# Designing a minibinder for a RelE/ParE-like toxin

The target is the RelE/ParE-like toxin component of a bacterial toxin-antitoxin system.

Target sequence: MNVLKSKWFNKWSKKSKITDDSLMSAVENFDLSSVVDLGAGLYKLRIPRPKQGKSGGFRTLIIYSKNDLALFILGFAKNEKDNISTADLTDLKKQAKHILSFSKEQVDNLVNNGTFIKVEKKNEKRKTKQ

Starting binder: QFFEDEAERKFAKLIRKFRAFFEFFEAKRRRRKRNKGRKSRRRRNIIDFLFELVLEMYLFLQGEYQALKKRRKRRKRRRQ

In silico complex, binder last:
């Protein structure tokens, strides 16, 4: 399964100091996670903050299809509301449907050209380090 | 040959769809830029994402479509 970030989310996650390991863990535990199904493969998903109290984690929007694709598209700041207007939700769901209709080759090409960015576990990255 | 024509039609259909989305979200993005206040930041973030995504999809699909058309044109010239 491909675990990916949009360009927007990649920039936002770096600013928010969210690690790829945290993103991968949230996807690996997706069935156990407290998610909100928004329809069309679009979900709200919480990323727990390490070393934080019970004051929740970052809330994100993810396009998810089990055993196929997990694409983090948007995140919310700590004090930002994560409710989405009906009009914005309709627009997001239209794009989710299109993304989930892409072939594996199309998704691979979008990763290769930088439109989607891979989420990588530390263990995979450490293969080439001393 | 038949599958190449179908693929070209699918690309053309997707390109028209994403072009329409791009124009729609470009207009929304311009309108959202004029708005002020904290509530507008979240909506600007959603619109900025949608605009950026749709632009990238459009450019990607157009590049693949043009590559397909160039291969088809080269085949025609070789037949003479």

Every structure and outcome here is a computed prediction, and none has been measured in the laboratory.

## V54L

Val54, in the binder's second helix, rests against the target's Gln95. After V54L, is the binder predicted to hold the target more or less tightly?

Less tightly, it seems. The model cannot place this candidate with confidence, so there are no new contacts to read. Leucine reaches farther than valine, and there may be no room for it.

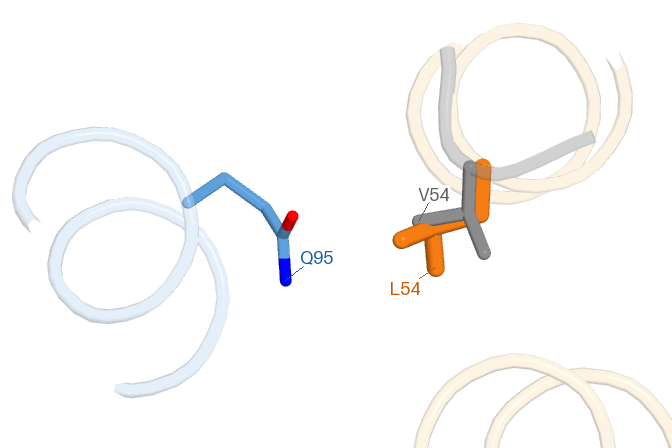
V54L beside the target's Gln95, with the old side chain gray, the new one orange and target residues blue. In every panel, a dashed line is a polar contact in that particular model; some don't hold up in repeat predictions, and the text doesn't count them.

## F60A

The binder's Phe60 lies across the target's Gln106, Asn109 and Leu110. Does F60A impair predicted binding?

No, it is left about intact. Alanine keeps only the Leu110 contact, while the binder's Glu64 settles against Gln106. The ring appears dispensable here, and the starting design remains the current lead.

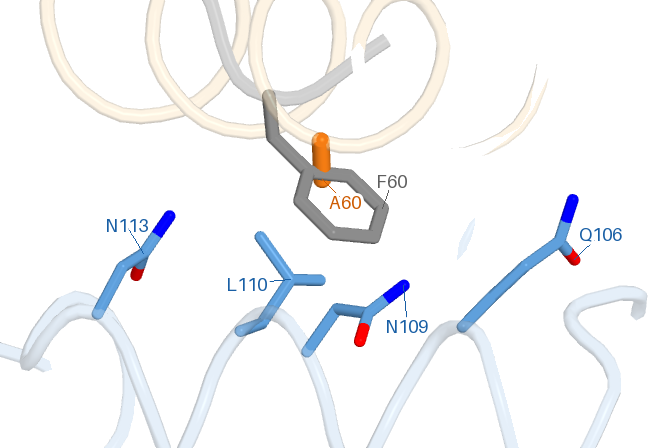
F60A with the target's Gln106, Asn109, Leu110 and Asn113.

## K17T, L50R and E64S

The binder's Lys17 touches the target's His98, Leu50 meets Asp91 and Leu92, and Glu64 hydrogen-bonds to Asn109. Does a candidate with K17T, L50R and E64S at least match the current lead?

No, it is predicted to fall far short, and no reliable complex emerges. Pressing a charged arginine against the target's Leu92 could be costly, but the three swaps cannot be judged separately.

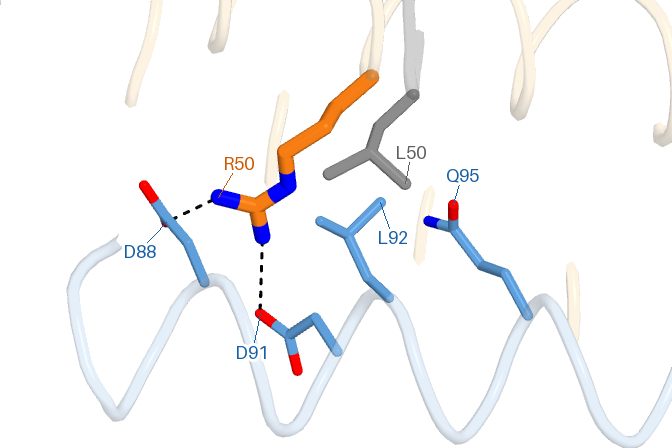
L50R with the target's Asp88, Asp91, Leu92 and Gln95.

## F24M

Phe24, in the binder's first helix, only grazes the target's Asp91. Would F24M be worth keeping?

Not especially; computed binding hardly changes. Methionine grazes the same residue, and the binder's Lys28 loses its salt bridge to the target's Asp88. So marginal a contact probably cares little which hydrophobic side chain supplies it.

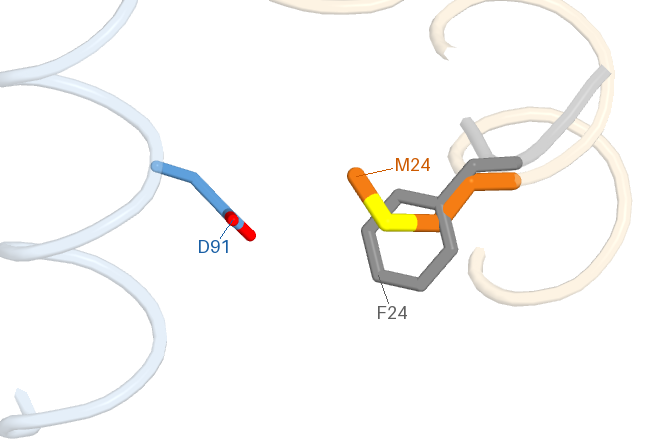
F24M beside the target's Asp91.

## L50K

The binder's Leu50 sits against the target's Asp91 and Leu92. Is L50K expected to increase affinity?

No, a decrease is expected, and the binder's placement becomes uncertain. Lysine might in principle pair with the aspartate, but burying its charge probably costs more. This fits the earlier arginine candidate and suggests that the position needs a nonpolar side chain.

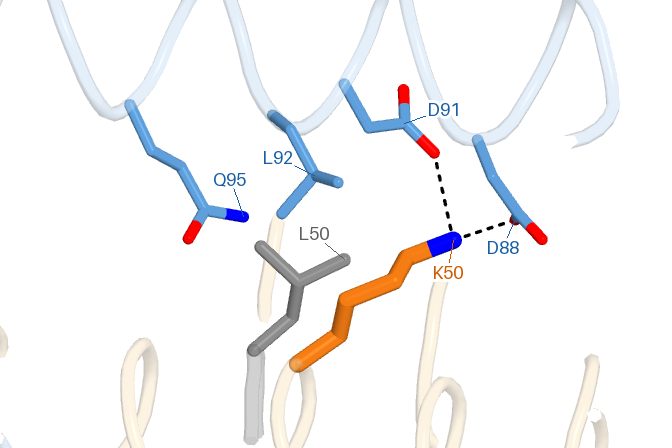
L50K with the target's Asp88, Asp91, Leu92 and Gln95.

## K10H, L14Q, R42F and F49M

The binder's Lys10 and Leu14 make no lasting target contact. Arg42 touches the target's Phe76, Glu80 and Asn83, with hydrogen bonds to Asn83 and the Lys81 backbone, while Phe49 covers Ser6, Trp8, Ile73, Leu74 and Leu92. Are K10H, L14Q, R42F and F49M together predicted to improve on the current lead?

Yes, and all four are carried forward. His10 brushes the target's Gln106, and Gln14 hydrogen-bonds to it. Phe42 lies against Phe76, Lys81, Asp82 and Ile84, and Met49 retains Trp8, Ile73 and Leu74. The binder's Asp48 and Glu52 also reach Trp8, although Glu56 loses its polar links to the target's Lys7 and Thr115. Better nonpolar fit may outweigh the lost bonds, but no single swap can take the credit.

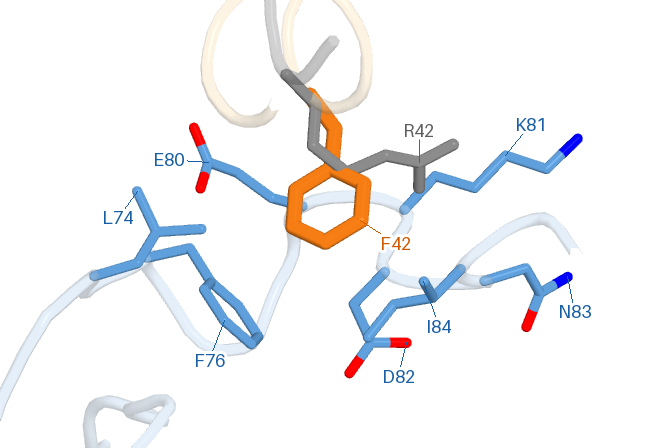
R42F with the target's Leu74, Phe76 and the stretch from Glu80 to Ile84.

## E52D

The binder's Glu52 leans on the target's Trp8 and forms a salt bridge with Lys11. After E52D, is modelled binding tighter or looser?

Apparently neither, so the current lead stands. The shorter aspartate loses the bridge and only skims Trp8, and the binder's Asp48 slips off that ring too. These contacts seem to contribute little.

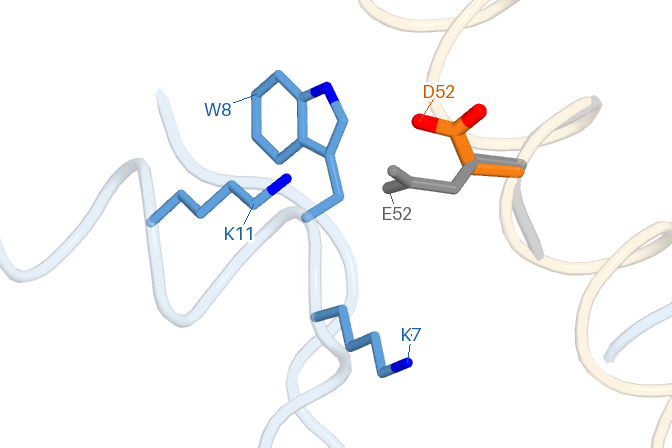
E52D with the target's Lys7, Trp8 and Lys11.

## N45Y

The binder's Asn45 touches the target's Trp8. Does N45Y impair predicted binding?

No, it improves it, and this candidate becomes the current lead. Tyrosine contacts both Trp8 and Leu74 and hydrogen-bonds to the backbone of Gly75. It likely suits this spot because its ring can cover nonpolar surface while its hydroxyl can reach a polar backbone group.

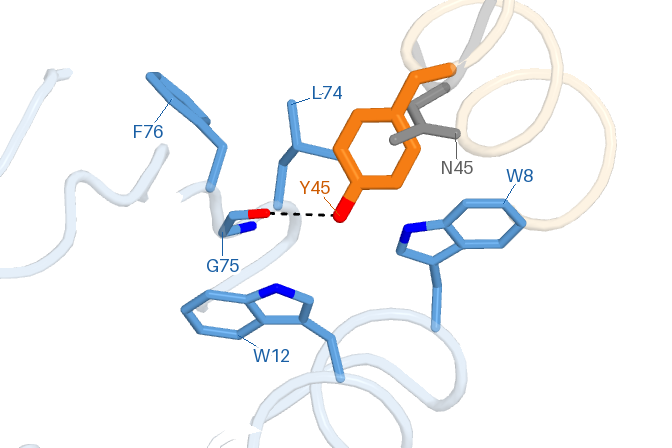
N45Y with the target's Trp8, Trp12, Leu74, Gly75 and Phe76.

## Q14N, Y45A, D48F and E52R

The binder's Gln14 hydrogen-bonds to the target's Gln106, and Tyr45 engages Trp8, Leu74 and Gly75. Asp48 and Glu52 flank Trp8, with Glu52 also pairing with the target's Lys11. Can Q14N, Y45A, D48F and E52R together equal the current lead?

No, the prediction falls far below it. Asn14 loses the hydrogen bond and just reaches His98, while Ala45 keeps only a faint touch on Trp8. Phe48 and Arg52 still meet Trp8, but several first-helix contacts disappear. Given what tyrosine added at position 45, its removal probably explains part of the drop.

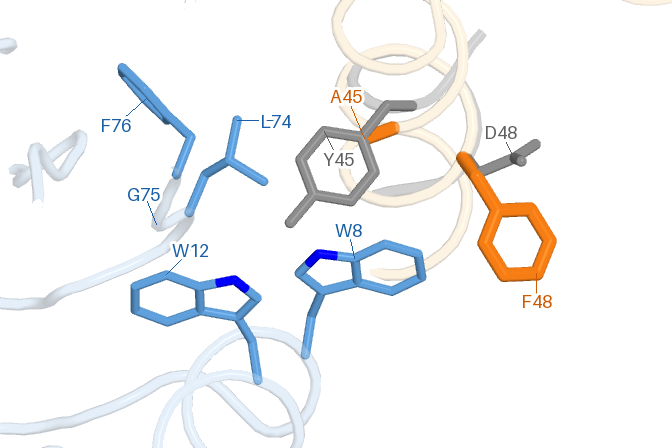
Y45A and D48F with the target's Trp8, Trp12, Leu74, Gly75 and Phe76.

## M57E

The binder's Met57 nestles among the target's Phe102, Leu110 and Phe116. Would M57E be worth adopting?

No, predicted binding declines sharply, and the model finds no trustworthy arrangement. The likely reason is that a carboxylate must shed water to enter this oily patch and finds no compensating partner there.

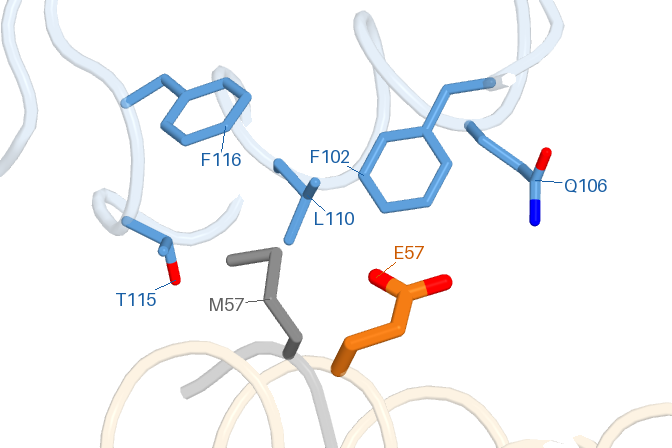
M57E with the target's Phe102, Gln106, Leu110, Thr115 and Phe116.

## R43N

The binder's Arg43 hydrogen-bonds to the target's Ser85 and forms a salt bridge with Asp88. Is R43N expected to raise affinity?

No, little change is expected, and the swap is not kept. Asparagine makes only glancing contact with Asn83, Ser85 and Asp88. Water may compete well enough for these polar groups that the original bonds are worth little.

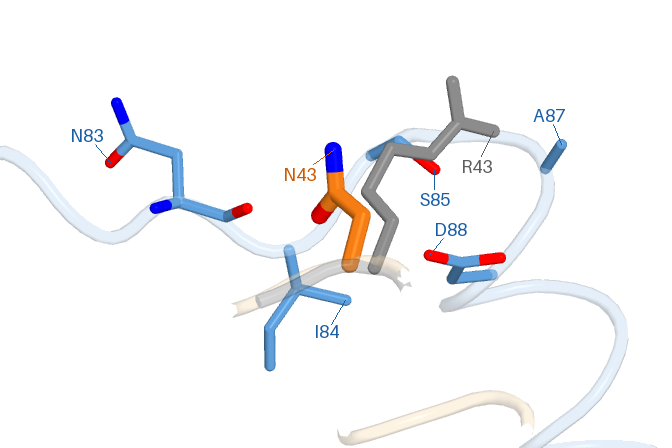
R43N with the target's Asn83, Ile84, Ser85, Ala87 and Asp88.

## F11G, F24W and E64K

The binder's Phe11 skims the target's Gln106, Phe24 skims Asp91, and Glu64 rests on Asn109 and hydrogen-bonds to it. Are F11G, F24W and E64K predicted to be an improvement?

No, they are a step backward. Trp24 meets Asp91 more fully, but Gly11 has no stable contact and Lys64 loses the hydrogen bond. The binder's Phe21, Phe25 and Phe60 each give up some contact too. Glycine may loosen the first helix, though its effect is not isolated.

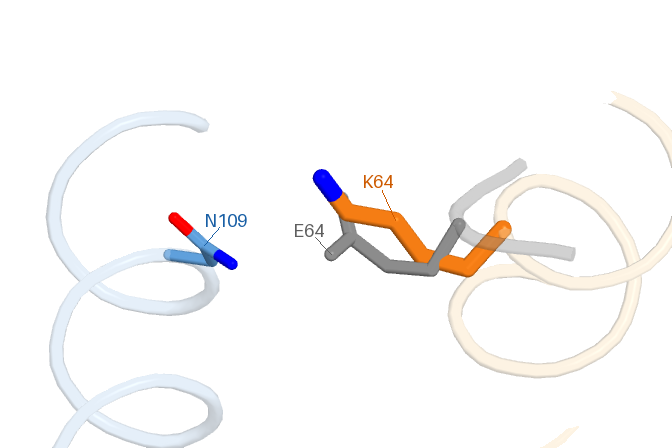
E64K beside the target's Asn109.

## D48W, M49W and F60H

The binder's Asp48 touches the target's Trp8, Met49 fits against Trp8, Ile73 and Leu74, and Phe60 spans Gln106, Asn109 and Leu110. With D48W, M49W and F60H, is predicted binding stronger or weaker?

Much weaker, it seems, with no dependable placement of the binder. Adjacent tryptophans may overcrowd the surface around the target's Trp8, although the histidine could also contribute.

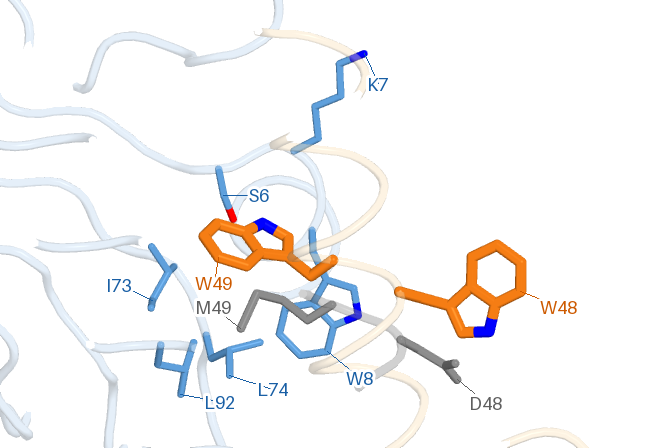
M49W and D48W with the target's Ser6, Lys7, Trp8, Ile73, Leu74 and Leu92.

## R32Y

Arg32, in the binder's first helix, has no sustained contact with the target. Does R32Y harm computed binding?

No, it improves it, and the swap joins the current lead. Tyrosine makes no sustained contact either, so the interface does not explain the gain. An effect on the binder's own fold or charge is possible.

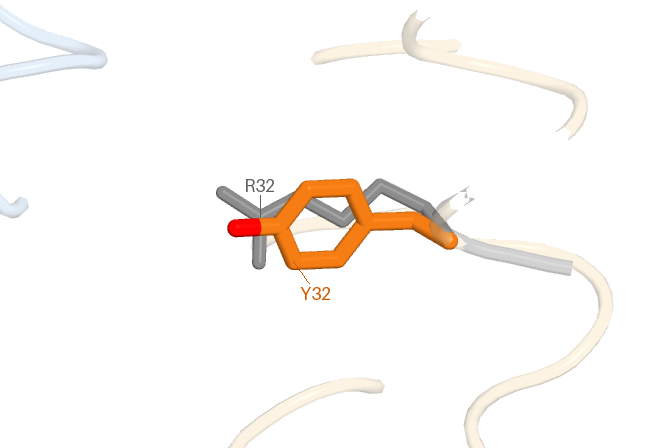
R32Y, with no target residue close enough to be drawn.

## F18V, L53N and E64F

The binder's Phe18 lies against the target's His98 and Phe102, Leu53 touches Ile99, and Glu64 hydrogen-bonds to Asn109. Is a candidate with F18V, L53N and E64F at least as good as the current lead?

No, it is predicted to be far worse. Val18 keeps only His98, Asn53 trades Ile99 for a hydrogen bond to Gln95, and Phe64 finds no steady partner. Lost hydrophobic contact with the target's Ile99 and Phe102 is a plausible cause.

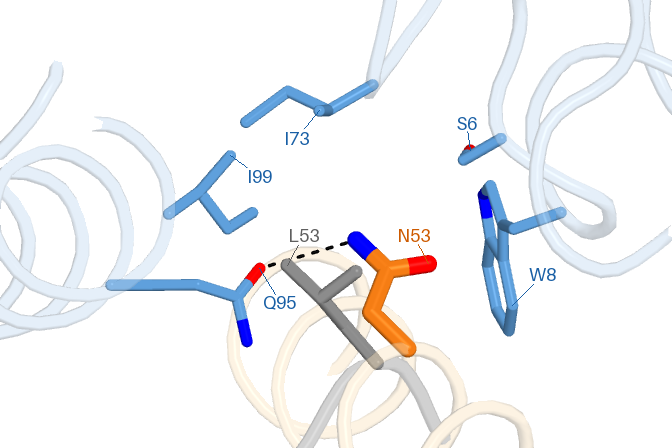
L53N with the target's Ser6, Trp8, Ile73, Gln95 and Ile99.

## F11T, K17E and M57L

The binder's Phe11 brushes the target's Gln106, Lys17 touches His98, and Met57 sits among Phe102, Leu110 and Phe116. Would F11T, K17E and M57L be worth keeping?

Yes, predicted binding improves, and all three stay. Thr11 and Glu17 preserve their predecessors' contacts. Leu57 keeps methionine's partners and adds Ile99, which the binder's Leu53 releases. Unlike glutamate, leucine matches this hydrophobic patch, though the gain belongs to the swaps as a group.

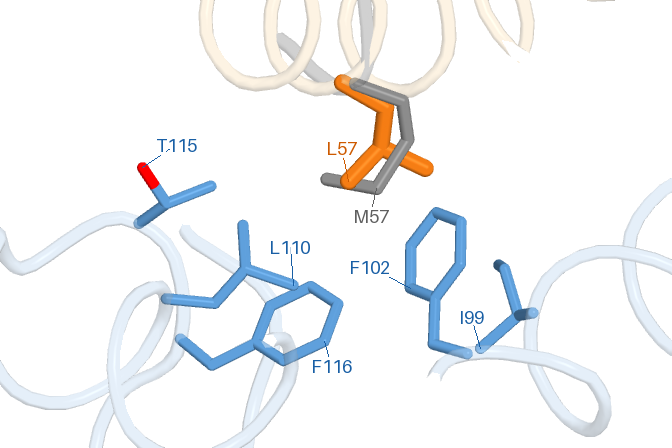
M57L with the target's Ile99, Phe102, Leu110, Thr115 and Phe116.

## A7K, F22V, G63A and E64F

The binder's Ala7, Phe22 and Gly63 have no persistent target contact, while Glu64 hydrogen-bonds to the target's Asn109. Are A7K, F22V, G63A and E64F expected to increase affinity?

Yes, an increase is expected, giving a new current lead. The binder's Lys7 and Arg71 both form salt bridges with the target's Glu105, and Phe64 lies against Glu105 and Gln106. Val22 and Ala63 stay clear of the target, though alanine may steady the helix. E64F also appeared in a much poorer candidate, so its value may depend on the swaps that accompany it.

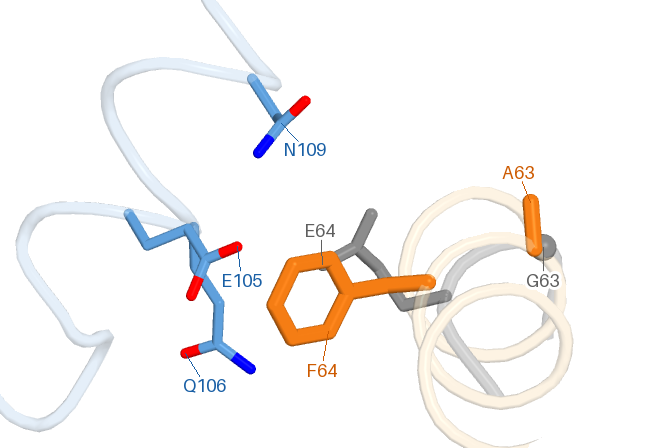
E64F and G63A with the target's Glu105, Gln106 and Asn109.

## F18Y, Y45E, F60L and L61A

The binder's Phe18 meets the target's His98 and Phe102, and Tyr45 engages Trp8, Leu74 and Gly75. Phe60 covers Gln106, Asn109 and Leu110, and Leu61 touches Phe102. Are F18Y, Y45E, F60L and L61A predicted to beat the current lead?

No, they are a setback. Tyr18 adds a hydrogen bond to Gln95 and Leu60 keeps the old ring's partners, but Glu45 loses the Gly75 bond and Ala61 leaves Phe102. Since position 60 tolerated alanine earlier, positions 45 and 61 are likelier sources of the decline.

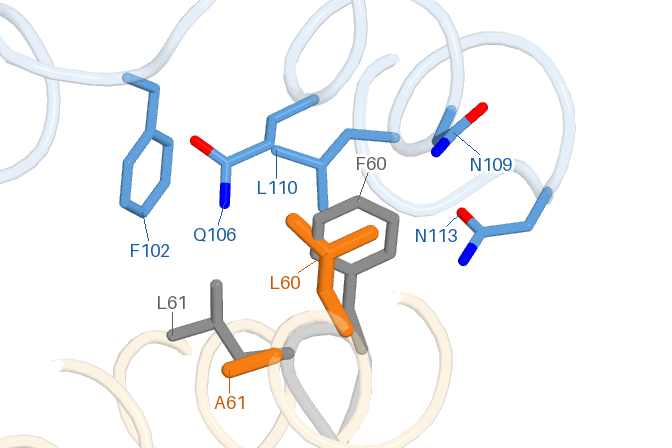
F60L and L61A with the target's Phe102, Gln106, Asn109, Leu110 and Asn113.

## The final design

The best design is the candidate that adds A7K, F22V, G63A and E64F to the earlier K10H, L14Q, R42F, F49M, N45Y, R32Y, F11T, K17E and M57L. It is predicted to bind far better than the start, with a confidently modelled interface.

Final binder: QFFEDEKERHTAKQIREFRAFVEFFEAKRRRYKRNKGRKSRFRRYIIDMLFELVLELYLFLQAFYQALKKRRKRRKRRRQ

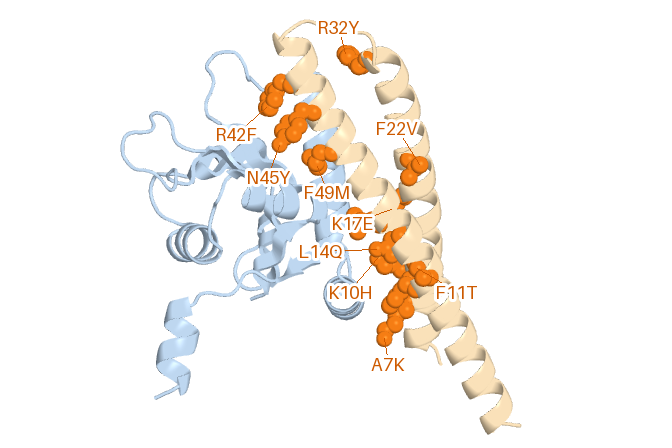
The whole final complex, with the target pale blue, the binder pale orange and side chains that differ from the start as orange spheres.

## What this target wants

The predictions favor a largely hydrophobic face on the binder's second helix. Around the target's Trp8, Ile73 and Leu74, they favor tyrosine at binder position 45, which also bonds to the Gly75 backbone, and accommodate methionine at 49, with Phe42 nearby against the target's Phe76. Farther along, they favor moderately sized nonpolar side chains: Leu50 against the target's Leu92, Leu53 against Ile99, Val54 against Gln95, and Leu57 and Leu61 around Phe102.

The binder's first helix supplies Phe18, Phe21 and Phe25 along the target's helix from Asp91 to Phe102. Polar links to the target's Glu105 and Gln106, from binder positions 7, 14 and 71, accompany improved predictions, though none is tested alone. Binder positions 24, 43, 52 and 60 each tolerate the single swap tried there.

The predictions argue against charge at binder positions 50 and 57 and against leucine at 54. With less certainty, because the swaps come in groups, they also discourage replacing Tyr45, crowding positions 48 and 49 with tryptophans, and giving up hydrophobic contact at 18, 53 or 61.